# Minibinder design review: adenosylcobinamide kinase

The target is a bacterial adenosylcobinamide kinase.

Target sequence: MAVAKNQVTLVLGPANSGKSEWAEKLAKQSNHPVTYVATAIADPNDPGWQKKLQKHASRRPTSWQTQEIPTALAEFIAQGTAQDCLLIDSLGTWVANLLVETEAEWEVTLTHFLDTLQQTSSQVILVGEETGWGVIPAYKSGRVFRDRLGNLTRQIGENAAEVYLITGGYALPLKAIGYPL

Starting minibinder: GKTYTFNRDELEVSENDDGGYEVDEDKLKKVLKKFGLPTKNIDVVVVNISSDGDPFFILVDFDEDSDTDVDFVAIHHDKENDTARLTENVKEN

Co-folded model of the target and the binder:
């Protein structure tokens, strides 16, 4: 952590890679209370959603709080303090939730989110999907999703303190072994 | 863009032989028609983007020649939810 305000960690991996388990392991090592931030769209009237929420909460330490923030991530992060650890799972779901946005609207949202991450004093751990393995590039909607998520994670990684790629049963510390673009 | 909610069981997502996923297109077209969306010459892709494979997104691209302002839709389909959500992305001017 070369800069006090850059306590952002990005954890990337494909589906079923173990990226959430690695991110949870990092959050457990925090000296601060952890808030698990779920980006899946919440429907409090959906009984299946309630069961899923309970199932996922039982998997994590009982001391962690859970917040459901499907779209307003920047606003939520901005409320945090240096005494907070936020585990945000996942960026892919967040981008998908915002596919309703036009390109102009997305650019505003993206810029606001990146600025908020740069300004936060909280420890923030972000789980993101590596895309392009399960999305066909020839489809317009798939390209929009992949391009938005890829651009988001690239820009997060440029300023993050740590970036991990989770693949093959390993966590690869990209900032330690890679070259910045 | 508009968001619609519908019963998850109106769609069926299954694994295909290539290790990917597909949606029953007849069921998908019934949902699209219910919300006044085109059903001809659509391109459909199923994306598993969850951290551990739980939720699916079904992306539907509409023909450029279709009579709609909607560019594509994203359907959030999670096997553990009772409802699914369809969100429209409208064409930019």
């Amino acid at each position: 952590m070369a800069v006090a305000k850059n306590q952002v960690t990005l954890v990337l991996g494909p589906a079923n890679s173990g990226k959430s388990e690695w991110a949870e392991k990092l959050a457990k090592q925090s000296n601060h209370p952890v808030t698990y931030v779920a980006t899946a769209i919440a429907d409090p009237n959906d009984p299946g959603w309630q069961k899923k929420l309970q199932k996922h909460a039982s998997r994590r330490p009982t001391s962690w709080q859970t917040q459901e923030i499907p779209t307003a991530l920047a606003e939520f992060i901005a409320q945090g303090t240096a005494q907070d650890c936020l585990l945000i799972d996942s960026l892919g779901t967040w981008v998908a939730n915002l596919l309703v946005e036009t390109e102009a609207e997305w650019e505003v949202t993206l810029t606001h989110f990146l600025d908020t991450l740069q300004q936060t004093s909280s420890q923030v751990i972000l789980v993101g999907e590596e895309t392009g393995w399960g999305v066909i590039p020839a489809y317009k909607s798939g390209r929009v999703f992949r391009d938005r998520l890829g651009n988001l994670t690239r820009q997060i990684g440029e300023n993050a303190a740590e970036v991990y790629l989770i693949t093959g049963g390993y966590a690869l510390p990209l900032k330690a072994i890679g070259y910045p673009l | 863009g508009k968001t619609y909610t519908f019963n998850r069981d109106e769609l069926e997502v299954s694994e295909n032989d290539d290790g990917g996923y597909e949606v029953d297109e007849d069921k998908l077209k019934k949902v699209l028609k219910k919300f006044g969306l085109p059903t001809k010459n659509i391109d459909v892709v199923v994306v598993n983007i969850s951290s551990d494979g739980d939720p699916f997104f079904i992306l539907v691209d509409f023909d450029e020649d279709s009579d709609t302002d909607v560019d594509f839709v994203a359907i959030h389909h999670d096997k553990e939810n009772d409802t699914a959500r369809l969100t429209e992305n409208v064409k930019e001017n």

Every structure and outcome here reflects a computed prediction of the interface, not a laboratory measurement.

## I49T and D61E

Here's the takeaway for I49T with D61E: predicted binding deteriorates. In the starting design, binder loop residue I49 rests against the target's G92, E129 and F145, while binder D61, on strand 5, hydrogen-bonds to the target's K140 and S141. The variant cannot be placed reliably, and neither mutation can be blamed from this pair alone. The starting design remains the incumbent.

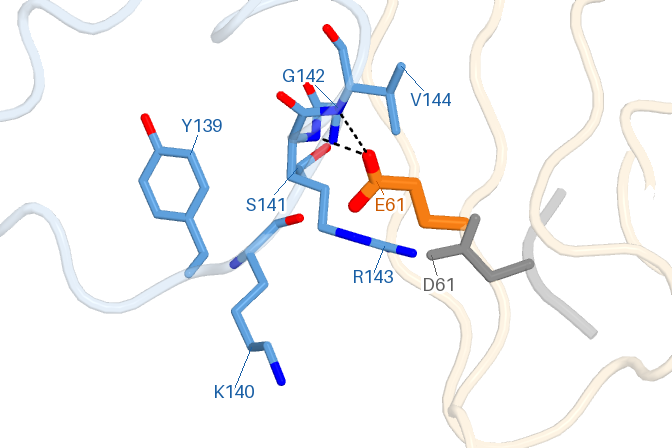
D61E near target Y139, K140 and S141, with the old side chain gray, the new one orange and target residues blue. In every panel, a dashed line is a polar contact in that particular model; the text goes by what most predictions agree on, which may be fewer bonds.

## N81T

As for N81T, the binder ends up with far worse predicted binding. Its loop residue N81 only grazes the target's D46, W49 and K52, and the variant has no dependable pose. Such light contacts do not explain so large a loss.

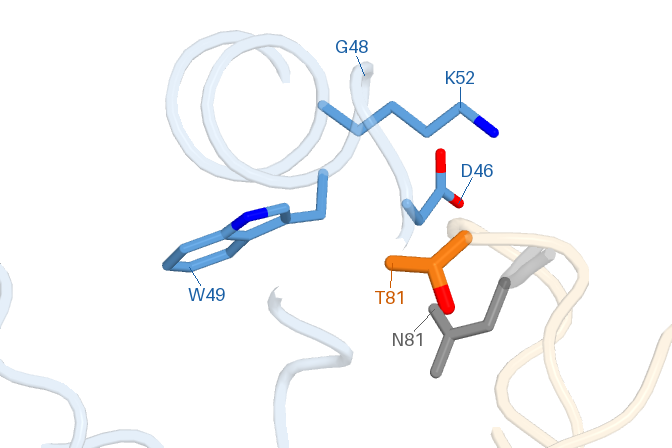
N81T beside target D46, G48, W49 and K52.

## D82P

As a variant of the incumbent, D82P is predicted to be about equally effective. Proline in this binder loop still touches target D46, giving up a backbone hydrogen bond to it but removing a repulsion between like charges. Elsewhere, binder D52 gains a salt bridge to target R59. These effects may cancel, and the mutation is not kept.

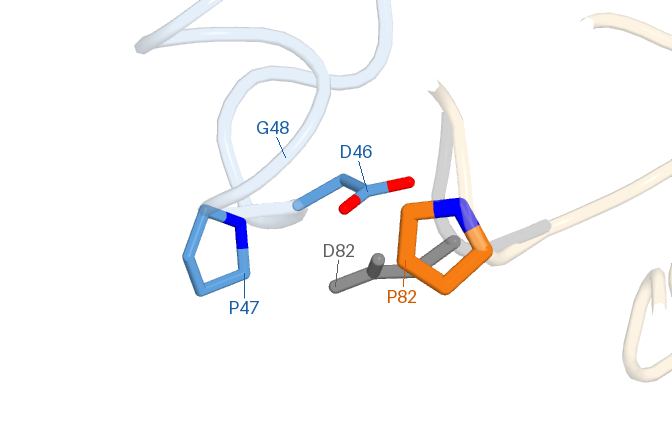
D82P with target D46, P47 and G48.

## D43F and F57W

The takeaway for D43F with F57W is that modelled binding declines. In the incumbent, D43 on strand 4 lies against target Y139, and F57 on strand 5 against target A96. Larger aromatics may fit poorly, but the variant's placement is too uncertain to show this.

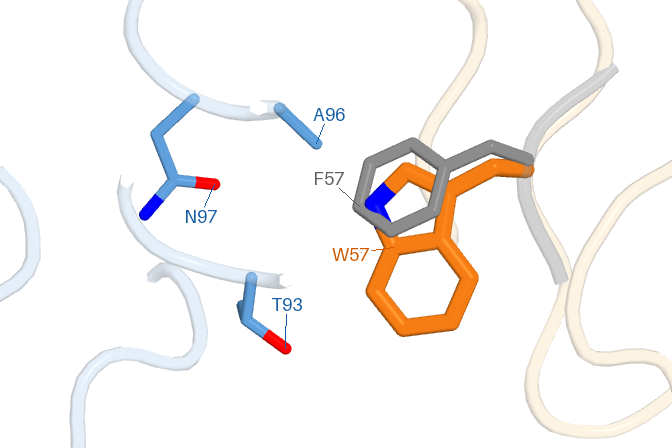
F57W, laid onto the incumbent's pose, near target T93, A96 and N97.

## E80D and D82G

With E80D and D82G, the binder is expected to bind about as well as before. Its shorter D80 still touches target K52 but loses the salt bridge to target K55. In the same loop, G82 keeps the backbone hydrogen bond to target D46 while shedding both packing and repulsion. Neither original side chain appears essential, and the incumbent stays.

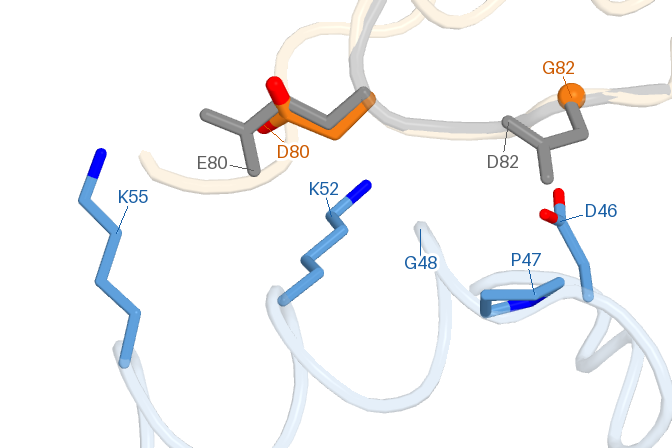
E80D and D82G alongside target D46, K52 and K55.

## D52N and E88N

The variant carrying D52N and E88N is predicted to be a much weaker binder. Binder loop residue D52 only brushes the target's N16, G18, S20 and R59, and binder E88, on strand 7, scarcely reaches target V100. Both mutations remove a negative charge, but no reliable pose emerges and the contacts leave the loss unexplained.

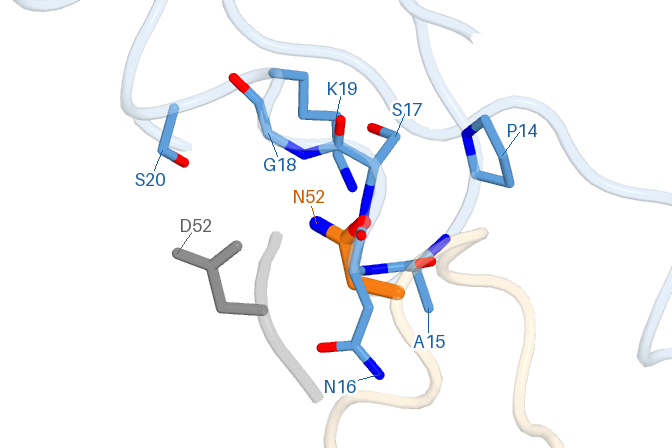
D52N, overlaid on the incumbent's pose, beside target residues P14 through S20.

## F57L

Here's the takeaway for F57L: predicted binding improves. The binder's phenylalanine leans on target A96, whereas leucine also reaches target L99 and F145. A smaller, branched side chain probably fits this hydrophobic patch better. Binder D52 also gains a salt bridge to target R59, while binder F72 loses target L99. This variant becomes the incumbent.

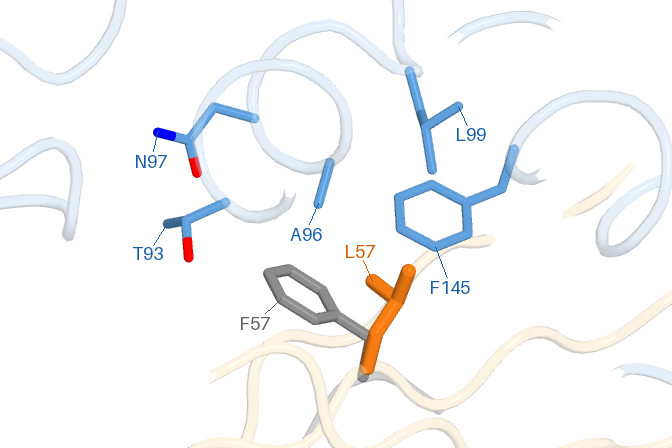
F57L among target A96, L99 and F145.

## L59Y and N81A

As for L59Y with N81A, modelled binding ends up far worse. Binder L59, on strand 5, sits against target S141, while binder N81 makes only glancing contacts. No trustworthy pose results. Tyrosine may be too bulky, but the earlier N81T result suggests that losing the asparagine could be enough.

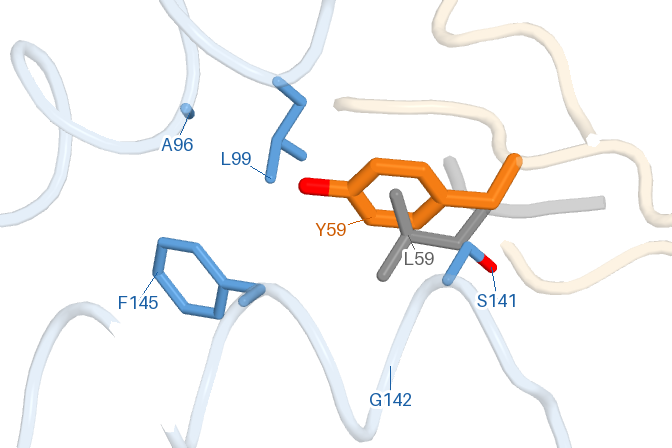
L59Y near target L99, S141, G142 and F145.

## E80Q

As a variant of the incumbent, E80Q is computed to bind about equally well. Glutamine keeps the contact with target K52 and drops the salt bridge to target K55, again suggesting that this bridge contributes little. The incumbent is unchanged.

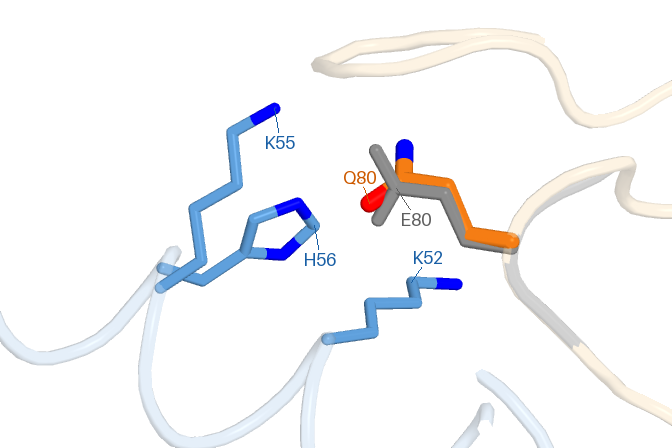
E80Q with target K52, K55 and H56.

## D43L and H76E

For D43L with H76E, the takeaway is weaker predicted binding. Binder L43 still meets target Y139. On strand 6, however, binder H76 contacts target A96 and hydrogen-bonds to target N97, and glutamate hardly engages either. Binder L57 also loses target L99. Losing the histidine is the likelier cause, though the pair does not isolate it.

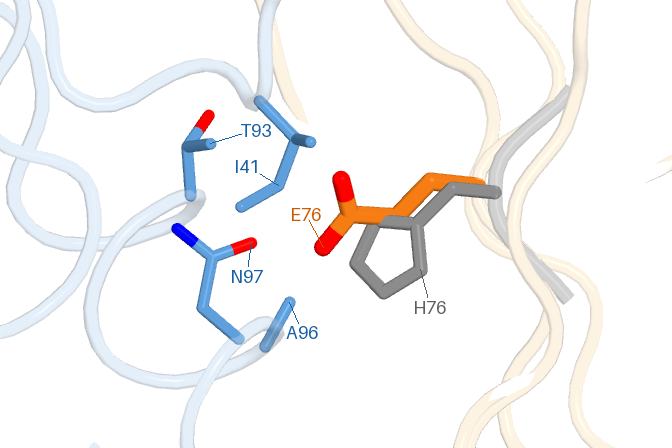
H76E facing target I41, T93, A96 and N97.

## D82P on the F57L background

With D82P added to this incumbent, predicted binding ends up about where it was. Proline again removes both the repulsion and the backbone hydrogen bond with target D46, and a bond to target G48 goes too. Binder T83 loses its hydrogen bonds to target D46, and binder E80 its bridge to target K55. These polar contacts seem expendable, but the mutation is not carried forward.

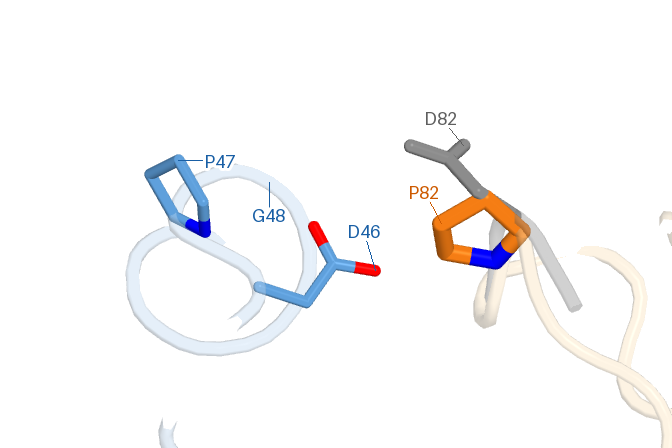
D82P next to target D46, P47 and G48.

## V47F and N89R

The variant with V47F and N89R is a stronger binder in the prediction. On strand 4, binder V47 scarcely reaches target F145, while phenylalanine packs against the target's T131, I136, G142 and F145, plausibly filling unused space. On strand 7, binder R89 trades hydrogen bonds to the backbone of target L99 and E101 for contact with target V100 and a salt bridge to target E103, though it approaches the target's like-charged R148. Binder L57 and A74 lose target L99 as binder F72 regains it. The credit cannot be divided, and both mutations enter the incumbent.

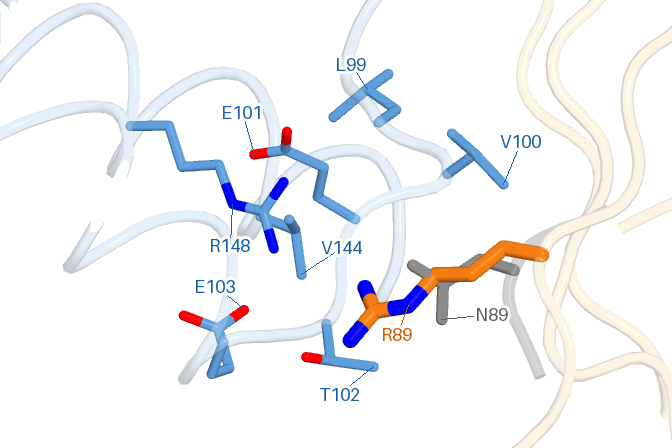
N89R near target V100, E103 and R148.

## I49R and D71M

Here's the takeaway for I49R with D71M: predicted binding deteriorates sharply. In the incumbent, I49 nestles against target T93 and F145, and D71 on strand 6 forms a salt bridge with target K140. Putting a charge into a nonpolar contact or removing that bridge could each hurt, but there is no dependable pose to check.

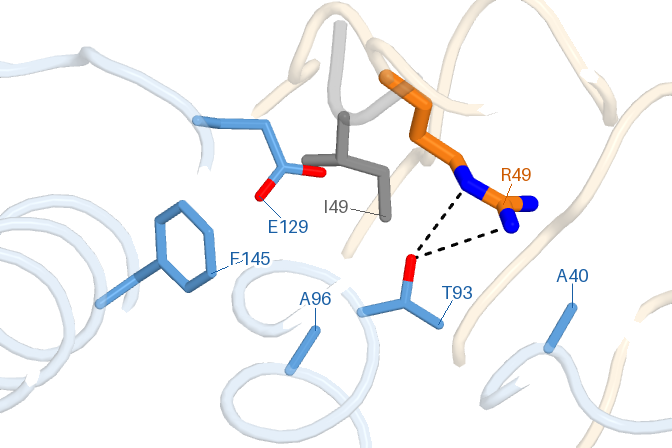
I49R among target T93, E129 and F145.

## D61E

As for D61E alone, the binder is expected to bind far worse. Glutamate keeps the hydrogen bonds to the backbone of target K140 and S141, but loses the packing and side-chain hydrogen bond with that serine. Its new contact with target Y139, and one between binder L57 and target L99, evidently do not compensate. The site appears to need aspartate's shorter reach.

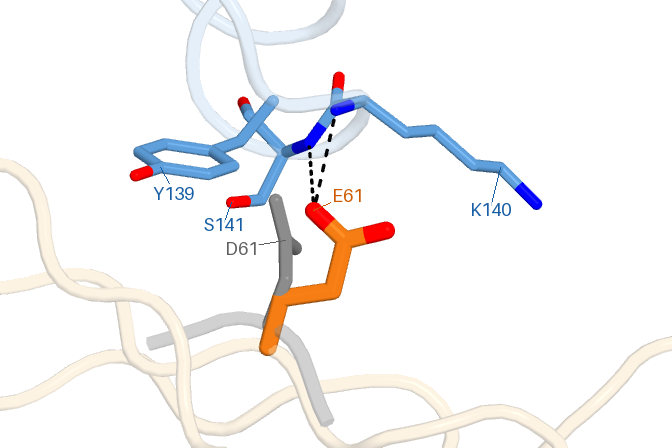
D61E against target Y139, K140 and S141.

## V45D and P55T

As a variant of the incumbent, V45D with P55T is predicted to bind more strongly. Binder V45, on strand 4, only skims the target at this stage, whereas aspartate contacts target A138, Y139 and G142 and hydrogen-bonds to the Y139 backbone. Binder T55, on strand 5, grazes target K52, where proline has no steady contact. Binder I49 also gains backbone hydrogen bonds to target S90 and T93, and binder S51 bonds to target D89, although a few contacts elsewhere lapse. The added hydrogen bonding may explain the gain, with either mutation contributing. Both are kept.

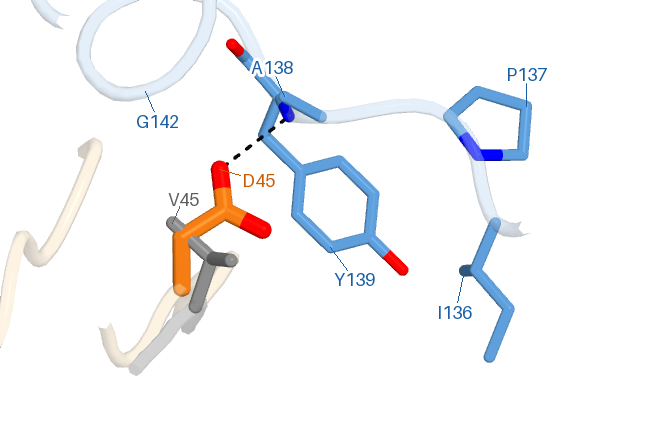
V45D beside target A138, Y139 and G142.

## V44I and R89L

The takeaway for V44I with R89L is that modelled binding holds steady. Binder position 44, on strand 4, has only marginal contact with target Y139 either way. Binder L89 lies against target L99 and V100, avoiding repulsion from target R148 but giving up arginine's hydrogen bond to the L99 backbone. The trade looks even, and the incumbent stays.

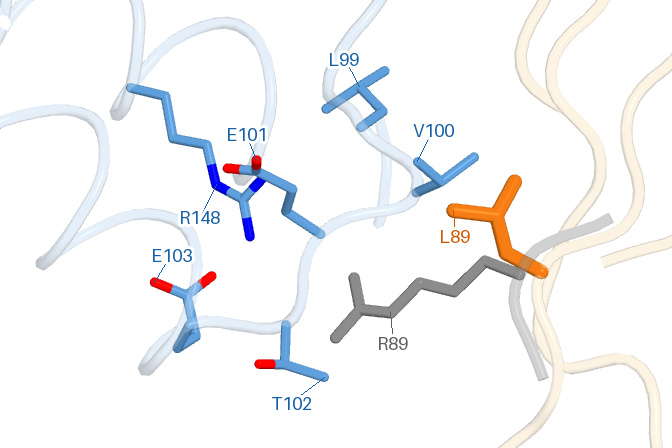
R89L with target L99, V100 and R148.

## The design with V45D, V47F, P55T, F57L and N89R

The best design overall carries these five mutations. Its interface is modelled with confidence, and its predicted binding is far better than the starting design's.

Final sequence: GKTYTFNRDELEVSENDDGGYEVDEDKLKKVLKKFGLPTKNIDVDVFNISSDGDTFLILVDFDEDSDTDVDFVAIHHDKENDTARLTERVKEN

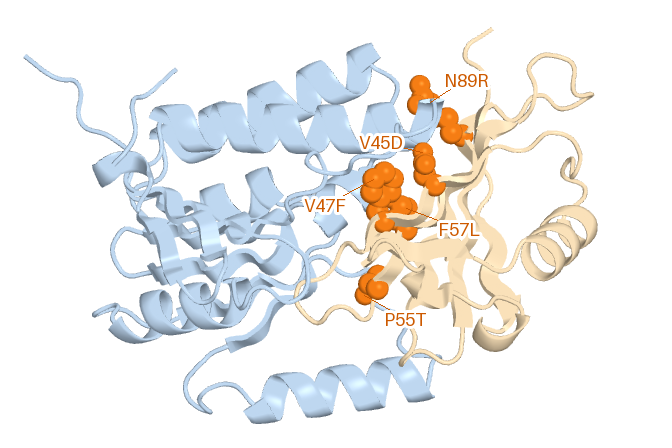
The final complex, with the target pale blue, the binder pale orange and side chains that differ from the start as orange spheres.

## What this target wants

The predictions favor well-fitted hydrophobic side chains around target A96 and F145: leucine at binder position 57 and, on evidence from paired mutations, phenylalanine at 47 and isoleucine at 49. Along target Y139 to S141, they favor short hydrogen-bond acceptors, clearly binder D61 and probably D45. Binder H76 and D71, which meet target N97 and K140 respectively, also look worth keeping.

Binder positions 80, 82 and 89 tolerate varied side chains. The predictions argue most directly against lengthening binder D61 to glutamate or changing binder N81 to threonine, despite that asparagine's light contacts. Less certainly, they disfavor polar or charged residues at binder position 49, bulky aromatics at 57 and 59, and neutralizing binder D52 and E88 together.